# Designing a minibinder for a YCII-related protein

A tyrosine in a loop of the target offers a binder both a backbone to hydrogen bond with and an aromatic ring to lean on. It belongs to a YCII-related domain-containing protein from Alphaproteobacteria, at a site where prolines and phenylalanines lie beside helices rich in acidic residues.

The target sequence is: MTRWVVIFKDTADMLDVRARKDLRDEHVAYAKKHPELLIGGGLKPETDEDFCGALWVVEVATKAEVEELVANDPFYFPAHREFEIFTWGKLLEDQSATL

The starting minibinder, 94 residues long, is: SVKTTIKYLKKALENVKEAIKEVKGHPDKLKKIKKIAEEAMKAPDSEIKDKIPKLEKLVKLAQEVAKEDPSGFHLLIAANAVLFFVQELKKQYQ

Co-folded model of the target and the binder:
Amino acid sequence: MTRWVVIFKDTADMLDVRARKDLRDEHVAYAKKHPELLIGGGLKPETDEDFCGALWVVEVATKAEVEELVANDPFYFPAHREFEIFTWGKLLEDQSATL
Amino acid sequence: SVKTTIKYLKKALENVKEAIKEVKGHPDKLKKIKKIAEEAMKAPDSEIKDKIPKLEKLVKLAQEVAKEDPSGFHLLIAANAVLFFVQELKKQYQ
Repeated sequence: MTRWVVIFKDTADMLDVRARKDLRDEHVAYAKKHPELLIGGGLKPETDEDFCGALWVVEVATKAEVEELVANDPFYFPAHREFEIFTWGKLLEDQSATL
Repeated sequence: SVKTTIKYLKKALENVKEAIKEVKGHPDKLKKIKKIAEEAMKAPDSEIKDKIPKLEKLVKLAQEVAKEDPSGFHLLIAANAVLFFVQELKKQYQ
């Protein structure tokens, strides 16, 4: 198993996707049925600005499995959302945090 | 790898076939979407490159259905996954 980070960069049109309650509900349901998606959340440049992307922390064996997880997400609209995938290491191995 | 990308593409096409069953309108578009999905799922890996233009048409048709019909919601989600893996194949075939 490998820990991955996915960084999403969204266009302004992604705000229309985020505004649809039906898509938000399906996105939340998708996250709940995929425990390998350990952490997920939206990104803003500042607290009083619109969403510009998202960050996921994922634990799966391969990068291809990360891609499949992203591609099947109800929020994945290729015209509005790009993403990059990195492996991610914890600097302080013995520390944990509750978010 | 191309082989892995084709595997996931075919899984996304299975989801397209299931999602079509939920759509209450657009019989001509759904018939075309279903035919393309079935032909690509049956095709050997060596023939998938030649199917890319039709797969892009499948995505366009699914987007058109979902724009006009809320019952096309899951079809749209499945089609977005198809588009991703088609784009990956195009990069891999370059």

The binder's helix 4 runs across that tyrosine, Y76, and its neighbours, while helix 1 meets the target's A64 and E68. Each round mutates the baseline, meaning the best design so far, and mutations carry forward only when the variant ranks higher. All structures and binding effects here are computed predictions, not experimental findings.

1. F84I puts a branched aliphatic side chain on helix 4, where the binder's phenylalanine rests against target E67, A71, Y76 and F83. How would it change engagement with the target? It is predicted to weaken engagement. The variant cannot be placed reliably, but a reasonable inference is that isoleucine lacks the reach and flat face to cover this patch.

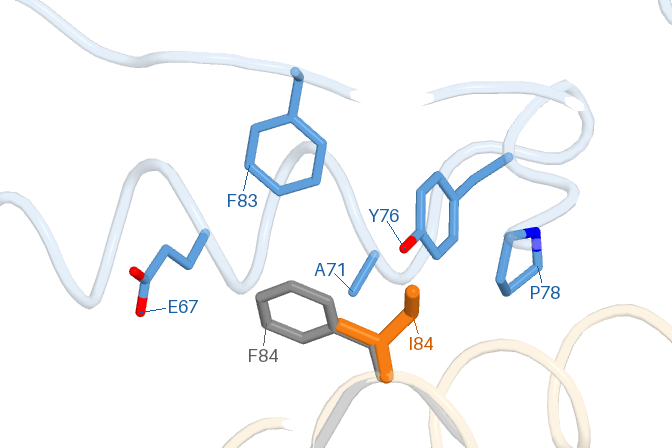
F84I overlaid on the baseline pose, with the old side chain gray, the new one orange, and target E67, A71, Y76, P78 and F83 blue. In every panel, a dashed line is a polar contact in that particular model; some don't hold up in repeat predictions, and the text doesn't count them.

2. F85Y adds a hydroxyl to the next ring along helix 4, which lies against target E68 and A71. How does it alter recognition of the target? Predicted recognition improves, and F85Y joins the baseline. The tyrosine keeps only the contact with A71, so the contacts do not explain the gain.

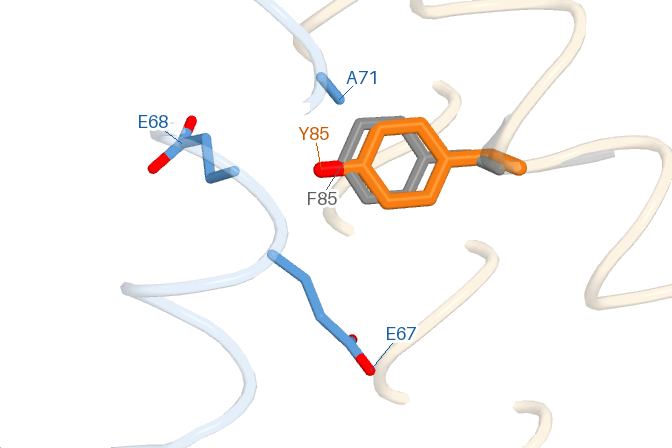
F85Y beside target E67, E68 and A71.

3. H74Y and N80Q arrive together on helix 4. Binder H74 only grazes target E26, while N80 hydrogen bonds to the backbone of target Y76 and touches P78. Is binding tighter, looser or the same? Much looser, by prediction, with no dependable bound arrangement. Glutamine's extra carbon may misplace the amide, though this round cannot separate the two mutations.

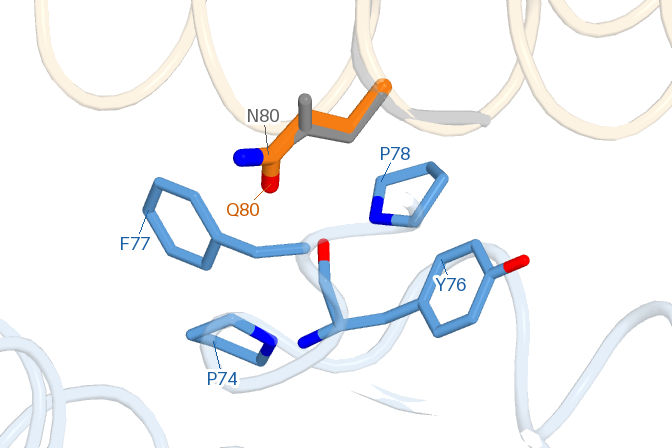
N80Q overlaid on the baseline pose, near target P74, Y76, F77 and P78.

4. H74K changes only that histidine, trading its light touch on target E26 for a flexible, positive side chain. What happens to engagement? It weakens in the model. The lysine finds no lasting partner on the target, which suggests that an opposite charge nearby is not enough without suitable geometry.

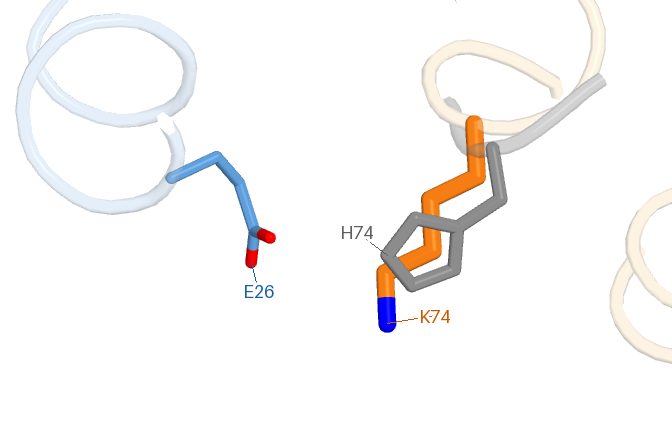
H74K beside target E26.

5. Y8R replaces the helix 1 tyrosine lying against target A64 and E68, and F84V shrinks the binder ring that meets target E67, A71, Y76 and F83. How does recognition respond? It is predicted to worsen sharply, and the binder's placement becomes uncertain. Losing both rings probably removes too much packing surface, although the share of each is unknown.

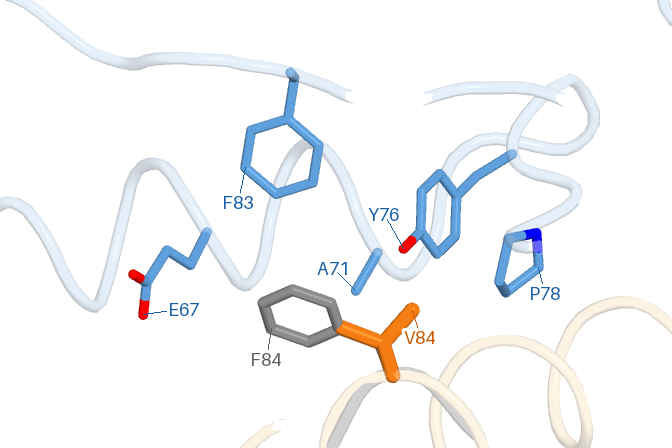
F84V overlaid on the baseline pose, among target E67, A71, Y76, P78 and F83.

6. Y8S puts a small polar residue where the binder's tyrosine covers target A64 and E68. Tighter, looser or the same? Looser, the model says. Serine makes no consistent contact with the target. It retains a hydroxyl, but it seems too short to span the gap from helix 1.

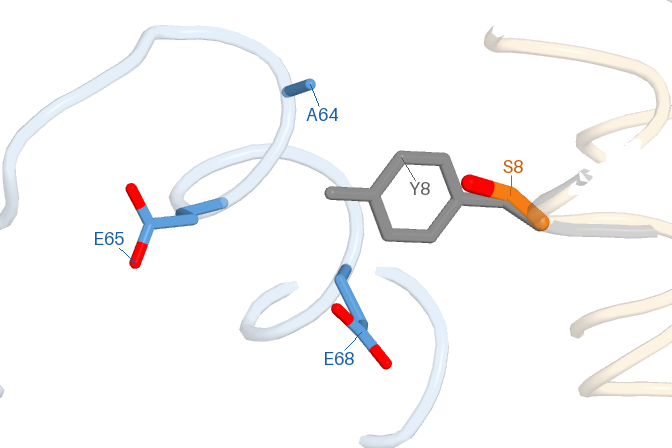
Y8S near target A64, E65 and E68.

7. L83A trims a helix 4 leucine that leans on target P78. How would this affect engagement? Modelled engagement strengthens, and L83A is carried forward. The alanine only brushes P78, so added contact is not the explanation. Perhaps less bulk lets the helix settle more comfortably against the target's loop, and alanine is also a good helix former.

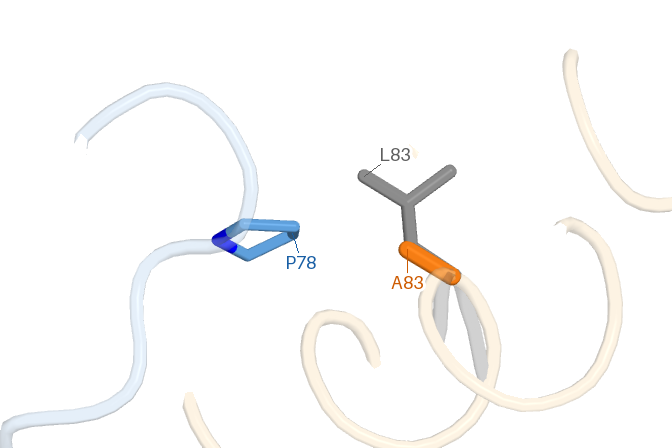
L83A beside target P78.

8. F73Y adds a hydroxyl to the helix 4 ring that sits against target D22, L23 and E26. How does that alter recognition? Computed recognition becomes far worse. With no trustworthy pose to inspect, the cause is a guess: the longer side chain may crowd this spot, or force a polar group against the target's nonpolar L23.

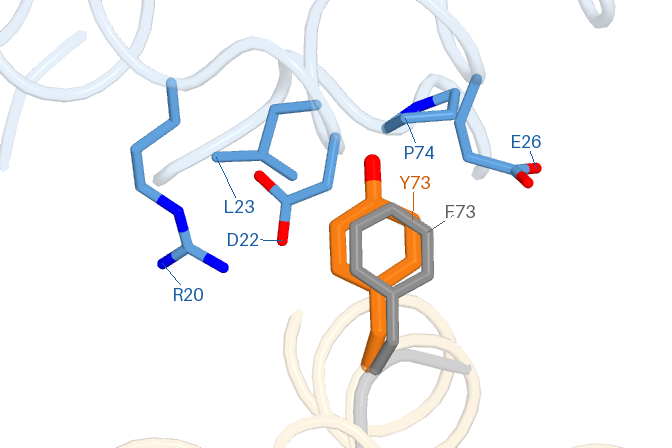
F73Y overlaid on the baseline pose, near target R20, D22, L23, E26 and P74.

9. N15Y places a large ring on helix 1, where the binder's asparagine just reaches target N72. What is the verdict on binding? Far looser in the prediction, which settles on no convincing complex. A lightly used position need not have room to spare, and tyrosine may simply be too big here.

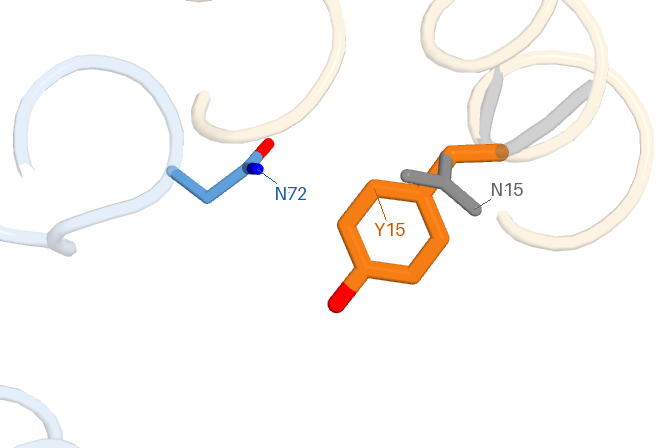
N15Y overlaid on the baseline pose, beside target N72.

10. F73V swaps the binder ring against target D22, L23 and E26 for a compact, nonpolar side chain. How would engagement change? It is predicted to strengthen, and F73V enters the baseline. Valine only skims those same residues, but binder H74 now hydrogen bonds to target E26, and binder I77 also closes against that glutamate. Removing the ring plausibly gives these neighbours better access.

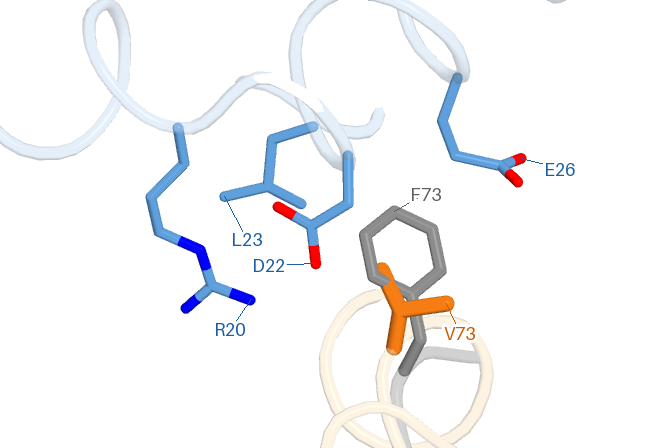
F73V among target R20, D22, L23 and E26.

11. Y8L puts an aliphatic side chain in place of the helix 1 ring over target A64 and E68. What does it do to recognition? Recognition worsens in the model. Leucine keeps only a faint touch on E68. Elsewhere, binder V73 presses closer to target D22 and L23, while binder A81 loses target A71. The tyrosine's reach may help keep the binder evenly seated.

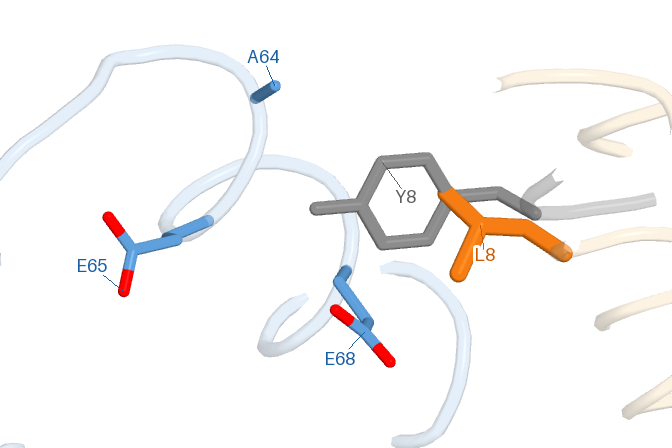
Y8L near target A64, E65 and E68.

12. L76V shortens the helix 4 leucine that rests on F77 in the target's loop. Is binding tighter, looser or unchanged? It is expected to be looser. Valine still meets that ring, and binder N80 now touches it too, so the contacts offer no clear reason. Valine's shorter reach or lower preference for helices could be responsible.

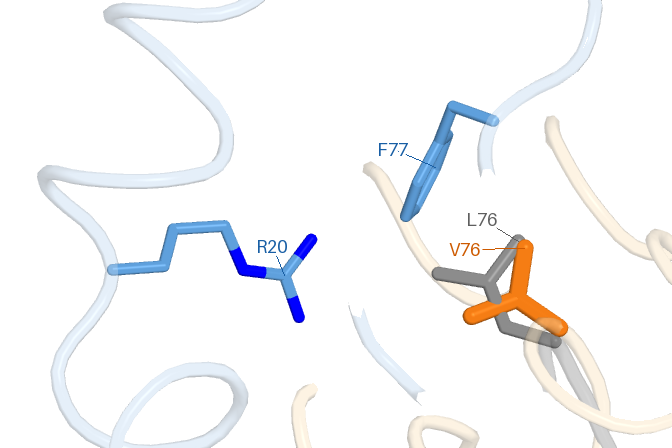
L76V near target R20 and F77.

13. V73S makes binder position 73 small and polar, where valine lightly touches target D22, L23 and E26. How would it change engagement? Predicted engagement weakens greatly. Serine retains only a glancing contact with D22. The position can evidently do without a ring, but it appears to need some nonpolar bulk facing L23.

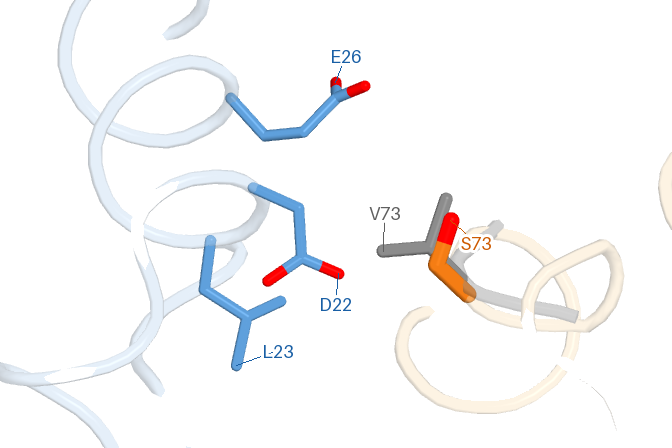
V73S beside target D22, L23 and E26.

14. N80S shortens the binder asparagine that hydrogen bonds to the backbone of target Y76 and, in this baseline, nestles against Y76 and P78. How is recognition affected? It is computed to be much worse, with no reliable placement of the binder. Serine can form hydrogen bonds, but it probably cannot reach the same backbone partner.

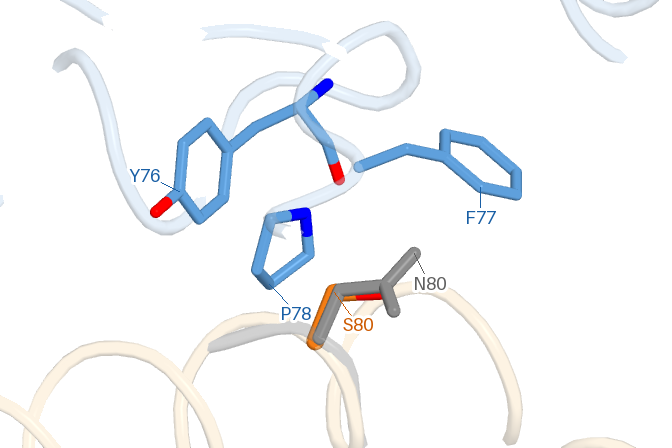
N80S overlaid on the baseline pose, near target Y76, F77 and P78.

15. N80Y exchanges the same asparagine, with its backbone hydrogen bond and its fit against target Y76 and P78, for an aromatic ring. Tighter, looser or the same? Much looser, by prediction, and the pose is again uncertain. A backbone partner has little freedom to adjust, so the site likely depends on asparagine's particular length and shape.

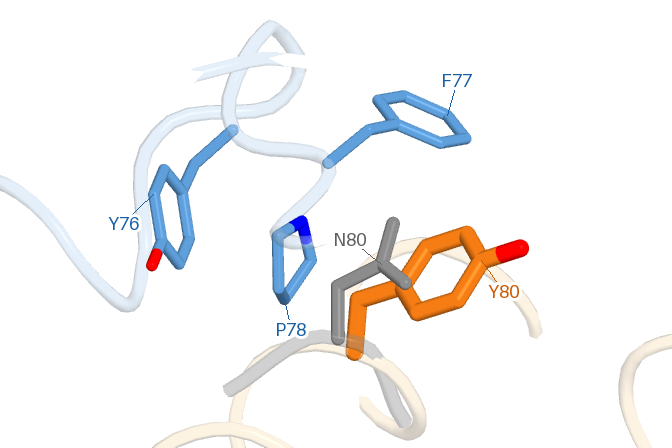
N80Y beside target Y76, F77 and P78.

16. N80Y is now paired with F84T. The pair replaces the binder's amide at target Y76 and P78 and its ring against target E67, A71, Y76 and F83. What becomes of engagement? Modelled engagement drops steeply, leaving no credible bound pose. Any space freed by threonine does not seem to rescue the tyrosine, in keeping with the earlier single mutations at both positions.

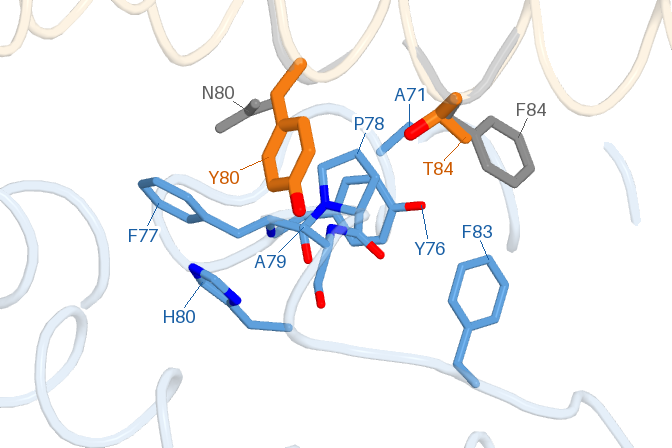
N80Y and F84T overlaid on the baseline pose, near target A71, Y76, F77, P78 and F83.

17. I77F and A81L enlarge side chains one turn apart on helix 4. Binder I77 lies against target E26 and P74, and binder A81 against target A71. How do they alter recognition? Predicted recognition falls a long way, and the new contacts cannot be trusted. The added bulk may prop the helix away from the target, though either mutation or both could be at fault.

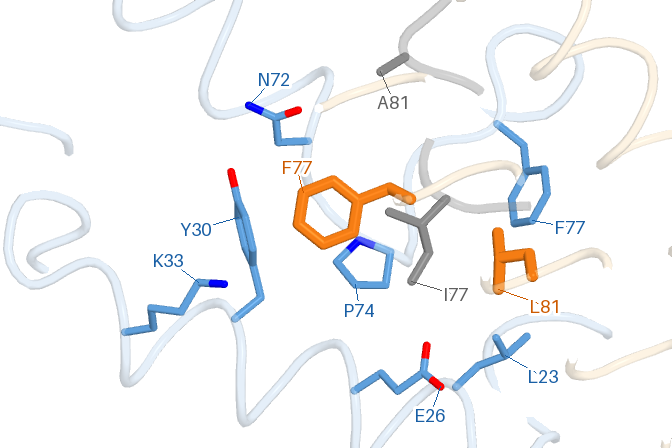
I77F and A81L among target residues including L23, E26, N72, P74 and F77.

18. V73I adds a carbon to the binder valine that skims target D22, L23 and E26, while E88K reverses a negative charge on helix 4 close to target E67. What is the verdict on binding? Tighter in the model, and both mutations are kept. Isoleucine sits snugly against D22, L23 and E26, and the lysine forms a salt bridge with E67. Fuller packing and turning repulsion into attraction are both plausible causes, but neither is tested alone.

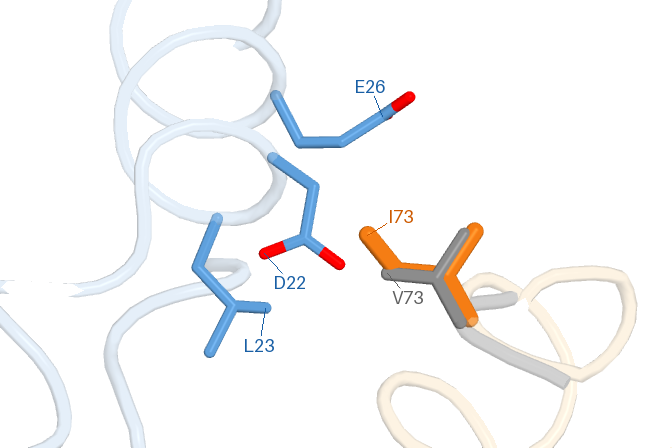
V73I beside target D22, L23 and E26.

The best design overall comes from round 18. It carries F73I (by way of valine), L83A, F85Y and E88K, ranks far above the start, and has a confidently predicted interface.

Its sequence is: SVKTTIKYLKKALENVKEAIKEVKGHPDKLKKIKKIAEEAMKAPDSEIKDKIPKLEKLVKLAQEVAKEDPSGIHLLIAANAVAFYVQKLKKQYQ

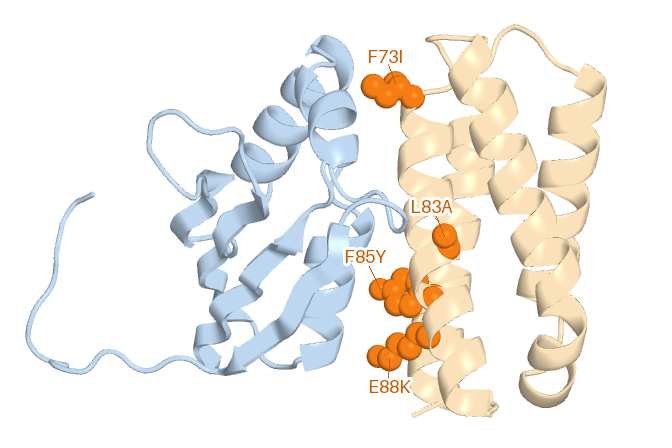
The whole final complex, with the target pale blue, the binder pale orange, and side chains that differ from the start shown as orange spheres.

So what does this target want from a binder? The predictions favor a helix anchored by N80 and F84. The binder's asparagine supplies an amide at a suitable distance from the backbone of target Y76, and its phenylalanine spreads over target E67, A71, Y76 and F83. Every variant that changes either ranks lower. Around them, binder L76, I77 and A81 provide a close nonpolar fit to target F77, P74 and A71 respectively, with alanine preferred to leucine at binder position 83 and tyrosine to phenylalanine at 85.

At binder position 73, the predictions favor a medium, branched, nonpolar side chain, which appears to leave room for binder H74 to hydrogen bond with target E26. On helix 1, they favor keeping Y8 over target A64 and E68. The best model also answers the target's acidic helix with lysines, pairing binder K11 with E68 and binder K88 with E67.

The changes to avoid, by these predictions, are tyrosine or serine at binder position 73, smaller residues at 8, 76 or 84, lysine at 74, tyrosine at 15, added bulk at 77 and 81 together, and replacing the asparagine at 80.